Designing a nanobody against CheW

Our target is the chemotaxis protein CheW from Gammaproteobacteria: MRTNGIVYRINNTLCATVTSEVSEVIQNAKAQSVPLTRPWLSGVIHVRGSIIPVTDFEAFINEQKGSAPEQVAPVPNDRSSNAIIIFNQDNWAYGIKISHILGLQNFEIDEIPDDVVLPNNLSDLREIVTGTATIYGEKAYLLSLPKLTNIRAFMQPHHF

Our starting nanobody, numbered sequentially along its chain, is: EVQLVESGGGLVQAGGSLRLSCAASGFTSDRWLITWYRQAPGKEREWVAAIMRSGYIFYADSVKGRFTISRDNSKNTVYLQMNSLKPEDTAVYYCNVDNHYDSGDTDDYWGQGTQVTVSS

Predicted complex (target, then binder):
């Protein structure tokens, strides 16, 4: 089955999300921080009258592994970086901050064989991995961002 | 129903420019992606440039810096300005609308295509 996906990297891992699961991509939006939330919650943004929570995806993954979030140097104002992917689930909108969007690709979706080992930075995200594809001659992991709402830690950005 | 009509193709010498238009009807201002694709003889169809409703733009590496996609909301028209054309840009160019978010993967809409030929 061929489909269109937005291609990005999480650390060194090539990922894609099918465009049918993406509501918008916005760039250079500055999230307004929210007190008493986990560091991986960048804050909220306002989009056409809605308030949308924004997750720094790499910081979220790093916290799940017990690693301190790496200090991320400010990225120059570049349209291919510092972007927020917005998806909807259950009448709520969510933003995922991605530092490097590589582009859009049309590709065939592969199935995940039972014996395929996920990369370390995706090992806690098995629930959202829906397959693999070959993109830019490299294995890419297909992530269904709406399935993040099935991950308890993602849905609980507060700790007080 | 969404309908797409491409225009603006033709024969041009290398180094020249062309402007393609994708006129659309039946659009809403909802969540969708408009993509220019091209298909050269004997090759698979490949994406070239895309623009989202939010105005976010994607370019293929092969055309970055030479092609510019834009949208005129008042005319429901998407443009592809192609500068510094090379013989490798020779292809049929297609406009596509991806409306998957609202109704799933089967709601792709395609134009008939417009031929671009770049002579050396």
């Amino acid at each position: 089955m061929r489909t269109n996906g937005i291609v990005y990297r999480i650390n060194n891992t090539l990922c894609a999300t099918v465009t049918s699961e993406v509501s918008e991509v916005i760039q250079n939006a500055k999230a307004q921080s929210v007190p008493l939330t986990r560091p991986w919650l960048s804050g909220v943004i306002h989009v056409r009258g809605s308030i949308i929570p924004v997750t720094d995806f790499e910081a979220f993954i790093n916290e799940q592994k017990g690693s301190a979030p790496e200090q991320v140097a400010p990225v120059p104002n570049d349209r291919s970086s510092n972007a927020i992917i917005i998806f909807n689930q259950d009448n709520w909108a969510y933003g995922i901050k991605i530092s490097h969007i590589l582009g859009l690709q049309n590709f065939e979706i592969d199935e995940i064989p039972d014996d395929v080992v996920l990369p370390n930075n995706l090992s806690d995200l098995r629930e959202i991995v829906t397959g693999t594809a070959t993109i830019y001659g490299e294995k890419a992991y297909l992530l269904s961002l709406p399935k993040l709402t099935n991950i308890r830690a993602f849905m609980q950005p507060h700790h007080f | 129903e969404v309908q797409l009509v491409e225009s603006g193709g033709g024969l041009v010498q290398a180094g020249g420019s062309l402007r393609l238009s994708c006129a659309a009807s039946g659009f809403t201002s909802d969540r969708w992606l408009i993509t220019w694709y091209r298909q050269a003889p004997g090759k698979e169809r490949e994406w070239v440039a895309a623009i989202m409703r939010s105005g976010y733009i994607f370019y293929a590496d092969s055309v970055k810096g030479r092609f510019t996609i834009s949208r005129d909301n008042s005319k429901n028209t998407v443009y592809l300005q192609m500068n510094s054309l090379k013989p490798e840009d020779t292809a049929v160019y297609y406009c596509n609308v991806d409306n998957h978010y609202d109704s799933g993967d089967t709601d792709d809409y395609w134009g008939q295509g417009t031929q671009v030929t770049v002579s050396s």

None of these binders has been made or tested, so every structure and every effect on binding is a prediction.

We begin with a candidate carrying two edits, S to T at position 54 and D to Y at position 98. The binder's S54, in CDR2, rests against the target's E24 and hydrogen bonds to the backbone of V25. Its D98, in CDR3, hydrogen bonds to the target's T19. The predicted effect on affinity is detrimental. The model cannot place this binder reliably, so we have no new contacts to read. Both replacements add bulk at a hydrogen bond, and either could be responsible.

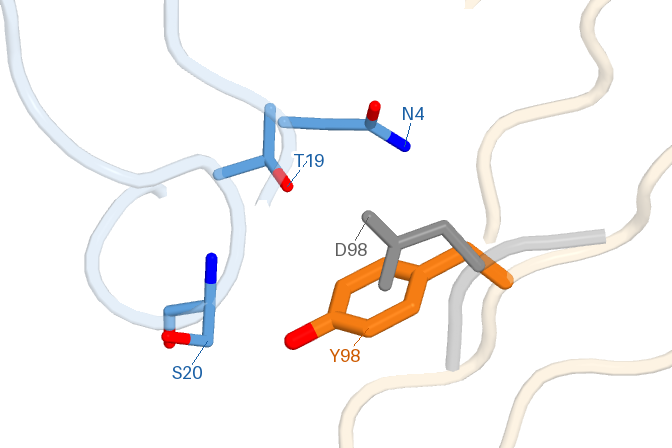
D to Y at position 98 is overlaid on the earlier pose near N4, T19 and S20, with the old side chain gray, the new one orange and target residues blue. The close-ups each come from a single predicted structure, whose polar contacts are dashed; the text goes by what most predictions agree on, which may be fewer bonds.

The next candidate changes R to Y at position 31, R to D at position 53 and F to L at position 58. R31, in CDR1, grazes the target's S23. In CDR2, R53 sits near the target's similarly charged R48, and F58 lies against the target's I6, G103 and L104. For this binder, association is predicted to be less favorable than for the starting design. Its pose is uncertain. An acid near R48 sounds attractive, but any benefit could be masked by the other two edits.

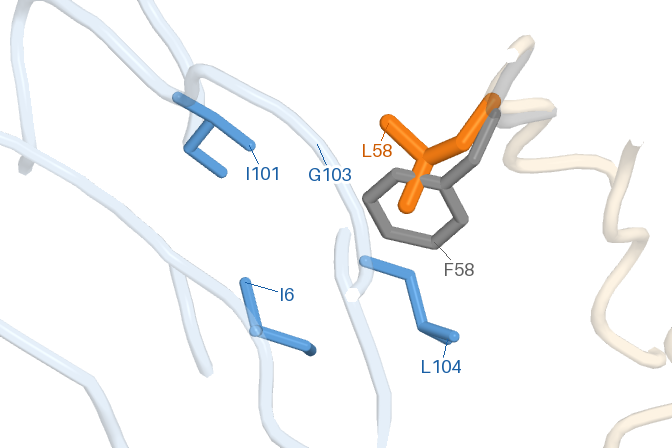
F to L at position 58 is overlaid on the earlier pose beside the target's I6, I101, G103 and L104.

Now take a single edit, D to E at position 98, where the aspartate hydrogen bonds to T19 in a target helix. In the prediction, this appears to improve binding. The glutamate keeps that bond, and elsewhere the binder's Y56 gains contact with the target's I101. The charge is the same and the side chain is one carbon longer, so the extra reach probably lets the bond form more comfortably. We carry E98 forward.

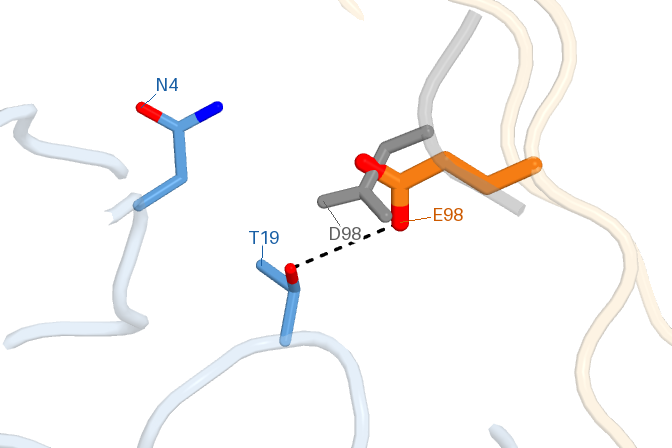
D to E at position 98 is shown with the target's N4 and T19.

On that background we try R to S at position 31, S to F at position 54 and F to L at position 58. R31 touches the target's S23 and lies near R48, S54 bonds to the V25 backbone, and F58 covers I6, G103 and L104. Predicted binding is far worse than that of the best design so far. No dependable pose emerges. A phenyl ring cannot supply the serine's side-chain hydrogen bond, which makes position 54 a suspect, though we cannot separate the three edits.

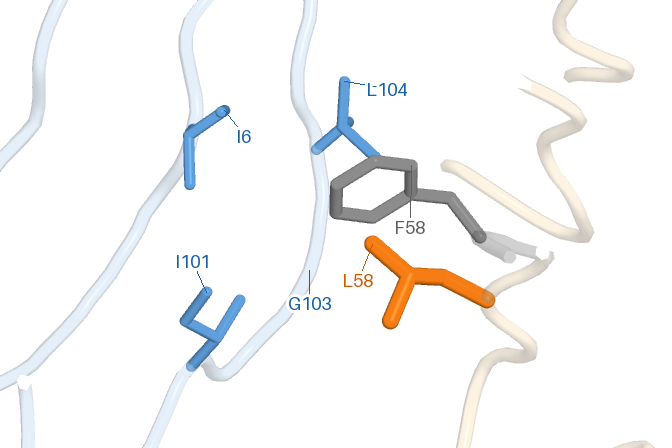
F to L at position 58 is shown with the target's I6, I101, G103 and L104.

Another candidate pairs F to Y at position 58 with T to G at position 106. F58 sits on the target's I6, G103 and L104, while T106, in CDR3, only brushes the target's S20. The expected effect on affinity is strongly detrimental, and the binder's placement is unresolved. The added hydroxyl might fit poorly where the ring lies, or glycine might make CDR3 too flexible.

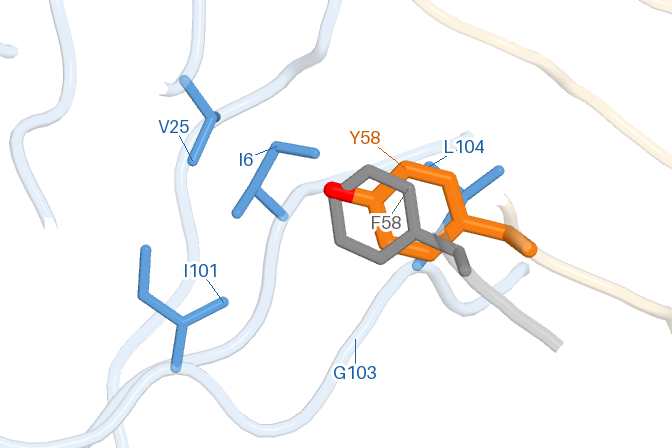
F to Y at position 58 is shown among the target's I6, V25, I101, G103 and L104.

Next come D to E at position 30 and F to N at position 58. D30, in CDR1, has no lasting contact with the target, and F58 occupies the same patch as before. For this binder, the modelled association is on par with the best design so far. E30 also makes no lasting contact. N58 lies against the target's L104 and hydrogen bonds to its backbone and to Q105.

The rest of the interface shifts as well. The binder's L33, W47 and Y56 pick up the target's N4, N106 and G103, respectively. Its Y37 loses a hydrogen bond to N4, and its M52 leaves E24 and V25. So a ring at 58 is not indispensable, perhaps because polar bonds can compensate in an adjusted pose. With no predicted gain, we keep D30 and F58.

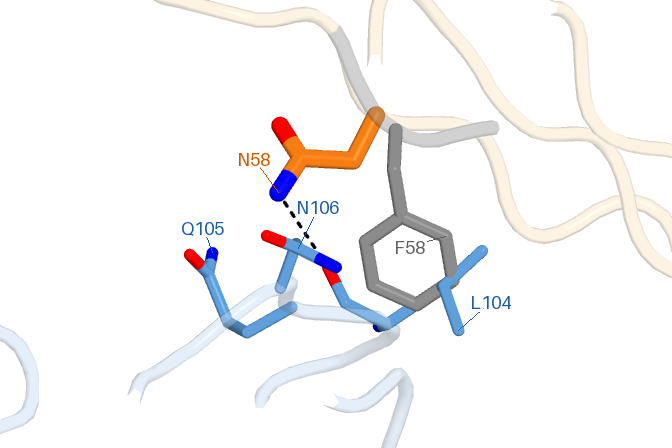
F to N at position 58 is shown near the target's L104, Q105 and N106, with the old binder laid onto the new pose.

We turn to R to K at position 53, F to L at position 58 and D to E at position 102. R53 neighbors the target's R48, F58 contacts I6, G103 and L104, and D102, in CDR3, hydrogen bonds to the target's N88. Together these edits appear to impair predicted binding severely, and the model finds no convincing pose. Each looks conservative on paper. Leucine at 58 recurs in candidates that fare poorly, but always with other edits, so its share remains unknown.

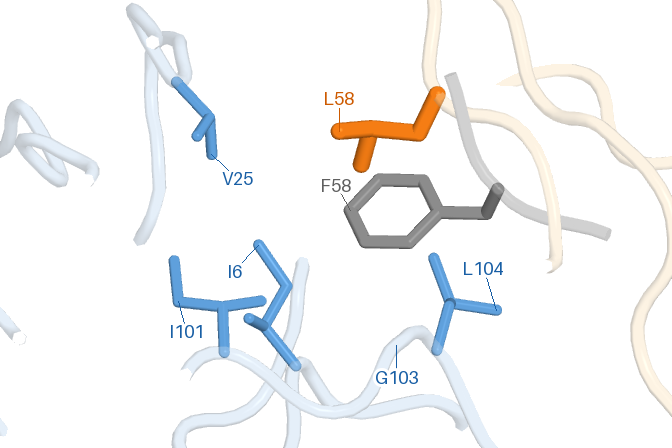
F to L at position 58 is shown with the target's I6, V25, I101, G103 and L104.

The following candidate has S to K at position 54 and D to N at position 102. The serine bonds to the target's V25 backbone, and the aspartate to N88. Binding is computed to be much worse than that of the best design so far, with no trustworthy pose. You might expect lysine to pair with the target's E24, but it may be too long for a spot so near the backbone. The loss of charge at 102 could also contribute.

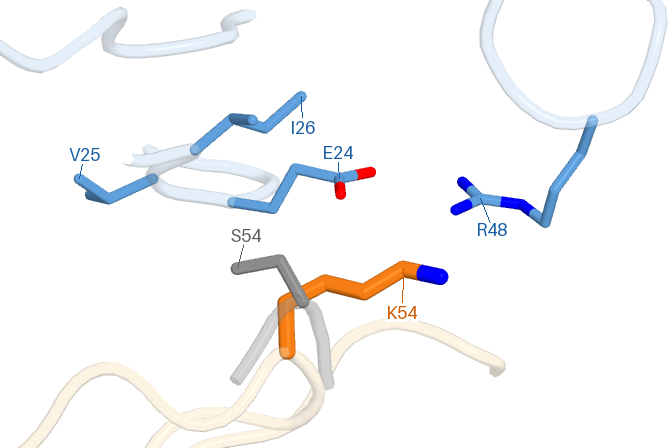
S to K at position 54 is shown beside the target's E24, V25, I26 and R48.

Now consider I to M at position 34, M to L at position 52 and D to P at position 102. I34, in CDR1, makes no stable target contact. M52, in CDR2, rests on the target's E24 and V25, and D102 bonds to N88. The predicted effect on affinity is strongly beneficial.

M34 still has no stable contact, and L52 touches the same residues as the methionine. P102 makes a backbone-to-backbone hydrogen bond with N91 in a target loop. The binder's D30 gains a salt bridge and a backbone hydrogen bond with the target's R48, and its R31 now meets E24. Leucine may seat CDR2 more snugly, or removing the acid at 102 may let CDR3 settle against the loop. No edit can claim the credit alone, and all three go forward.

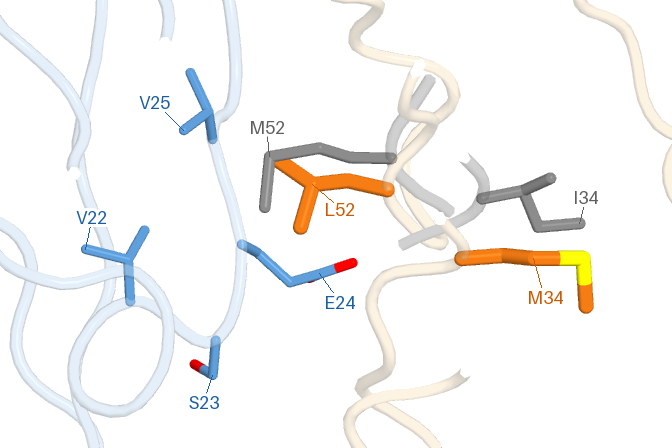
M to L at position 52 and I to M at position 34 are shown with the target's V22, S23, E24 and V25.

From there we try Y to V at position 56, E to R at position 98 and H to E at position 100. Y56, in CDR2, lies across the target's V25 and Q27. E98 touches and bonds to T19, while H100, in CDR3, contacts S20 and S23 and bonds to the V22 backbone. For this binder, association is predicted to be heavily disfavored relative to the best design so far. We get no reliable pose. Losing two rings and reversing a charge plausibly disturbs several contacts at once.

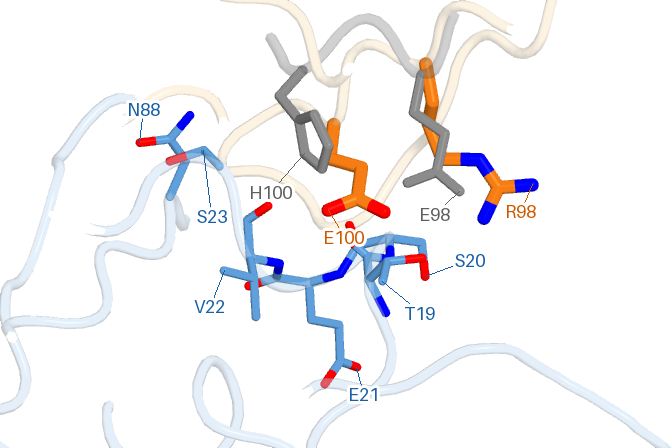
H to E at position 100 and E to R at position 98 are overlaid on the earlier pose near the target's T19, S20, E21, V22, S23 and N88.

Here is an edit on its own, S to N at position 54, where the serine bonds to the target's V25 backbone. In the model, it appears to impair binding greatly, and the pose becomes uncertain. This time we can assign the effect to position 54. Asparagine can hydrogen bond too, so size or geometry is the likely problem. That fits the candidates with threonine, phenylalanine and lysine here, all larger than serine.

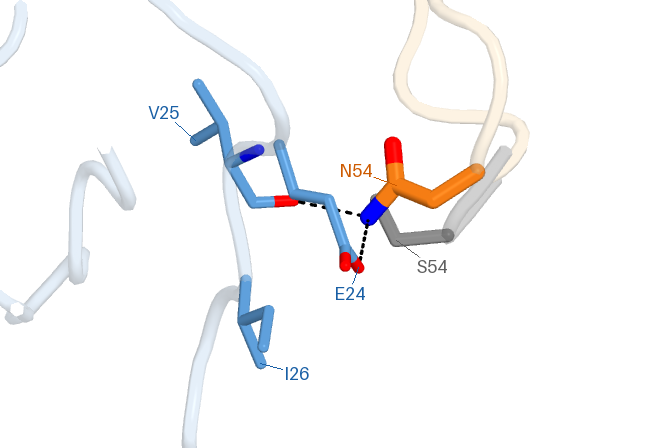
S to N at position 54 is shown beside the target's E24, V25 and I26.

The next pair, both in CDR3, is N to E at position 99 and P to L at position 102. N99 has no persistent target contact, and P102 bonds through its backbone to the target's N91. Predicted binding is better than that of the best design so far.

E99 likewise has no persistent contact. L102 makes backbone hydrogen bonds with both Q89 and N91, and its side chain nestles against N91, W92 and A93. The binder's S54 also gains a hydrogen bond to the target's E24. Unlike proline, leucine has a backbone NH to donate, and its nonpolar side chain suits tryptophan and alanine. That is a likely explanation, although E99 could help indirectly. We keep both edits.

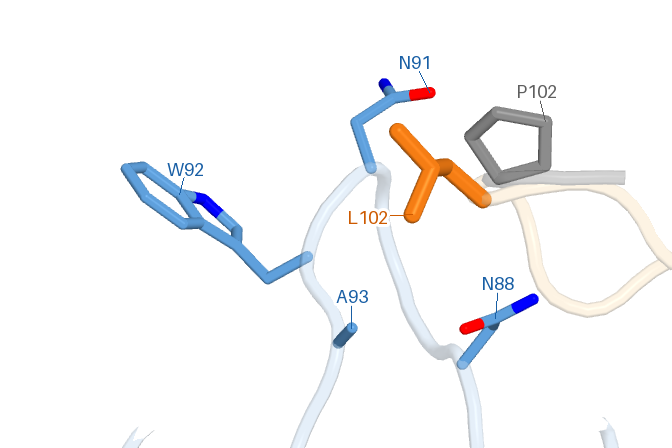
P to L at position 102 is shown with the target's N88, N91, W92 and A93.

Then we try E to D at position 98 and L to D at position 102, restoring both starting residues. E98 bonds to the target's T19, and L102 holds the stretch from Q89 to A93. The computed effect on affinity is sharply detrimental, and no clear pose remains. This agrees with the earlier preference for glutamate at 98, and a charge probably suits the W92 and A93 surface poorly. We cannot say how the loss divides between them.

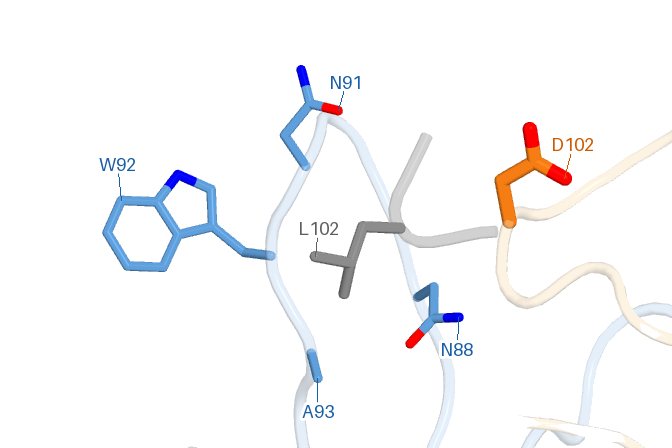
L to D at position 102 is overlaid on the earlier pose near the target's N88, N91, W92 and A93.

Now we change only Y to L at position 56, where the ring spans the target's V25 and Q27. For this binder, the predicted association is far less favorable than for the best design so far. Leucine still touches V25 but no longer reaches Q27, and the binder's R31 loses contact with E24. Being nonpolar is apparently not enough, and the site seems to need tyrosine's breadth and reach. The earlier candidate with valine here is consistent with that.

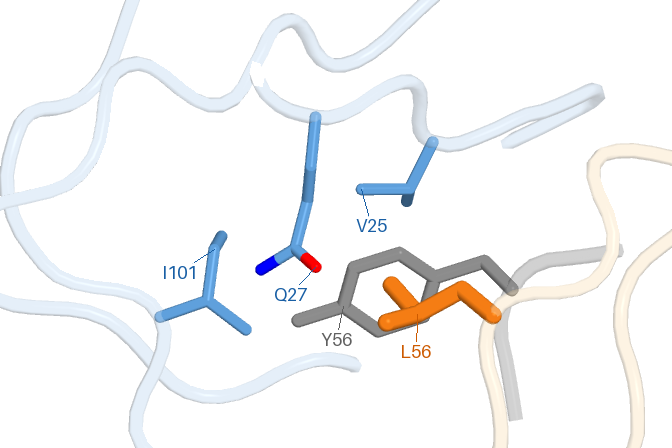
Y to L at position 56 is shown with the target's V25, Q27 and I101.

Consider T to S at position 106, where the threonine now sits against the target's S20 and bonds to its backbone. The edit appears to leave predicted binding about unchanged. Serine makes only glancing contact with S20, and the binder's L102 loses A93, while its H100 gains a bond to the target's V22 backbone. These changes may roughly cancel, and we retain T106.

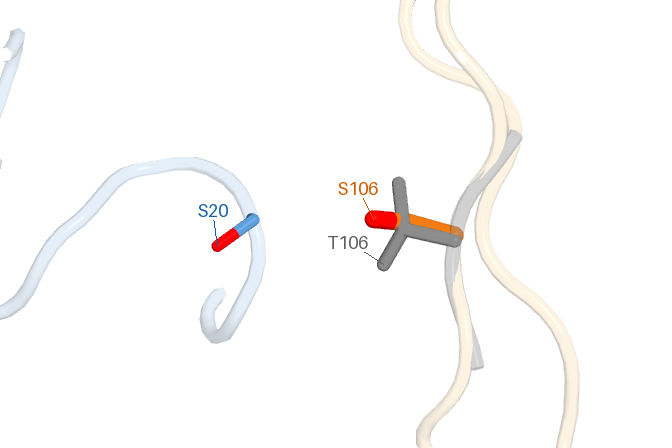
T to S at position 106 is shown beside the target's S20.

The best design overall is therefore the candidate that introduced E99 and L102: EVQLVESGGGLVQAGGSLRLSCAASGFTSDRWLMTWYRQAPGKEREWVAAILRSGYIFYADSVKGRFTISRDNSKNTVYLQMNSLKPEDTAVYYCNVEEHYLSGDTDDYWGQGTQVTVSS

It differs from the start by M34, L52, E98, E99 and L102. It is predicted to bind far better, and its modelled interface is confident.

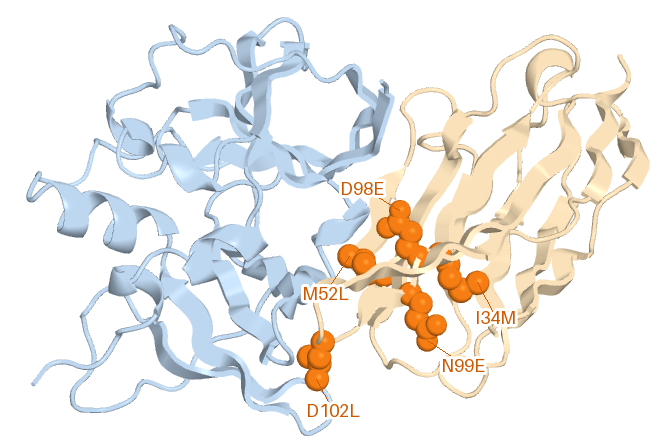
The final complex is shown with the target pale blue, the binder pale orange and the side chains that differ from the start as orange spheres.

So what does CheW want from a binder? Along the target strand from E24 to Q27, the predictions favor a small serine at binder position 54 and a broad tyrosine at 56, with leucine at 52 alongside. At the target's T19 and S20, they favor glutamate over aspartate at 98, supported by H100 and either threonine or serine at 106. At the target's N88 to A93, they favor backbone hydrogen bonds from binder positions 101 to 103, with a nonpolar leucine at 102.

Around these sites, the binder's D30 pairs with the target's R48, its framework Y37 bonds to N4, and its W47 and F58 cover L104, although asparagine at 58 is tolerated in a shifted interface. The predictions argue most directly against enlarging S54 or replacing Y56 with a smaller aliphatic residue. Less directly, because other edits came along, they discourage arginine or tyrosine at 98, leucine or tyrosine at 58, and a return to an acid at 102.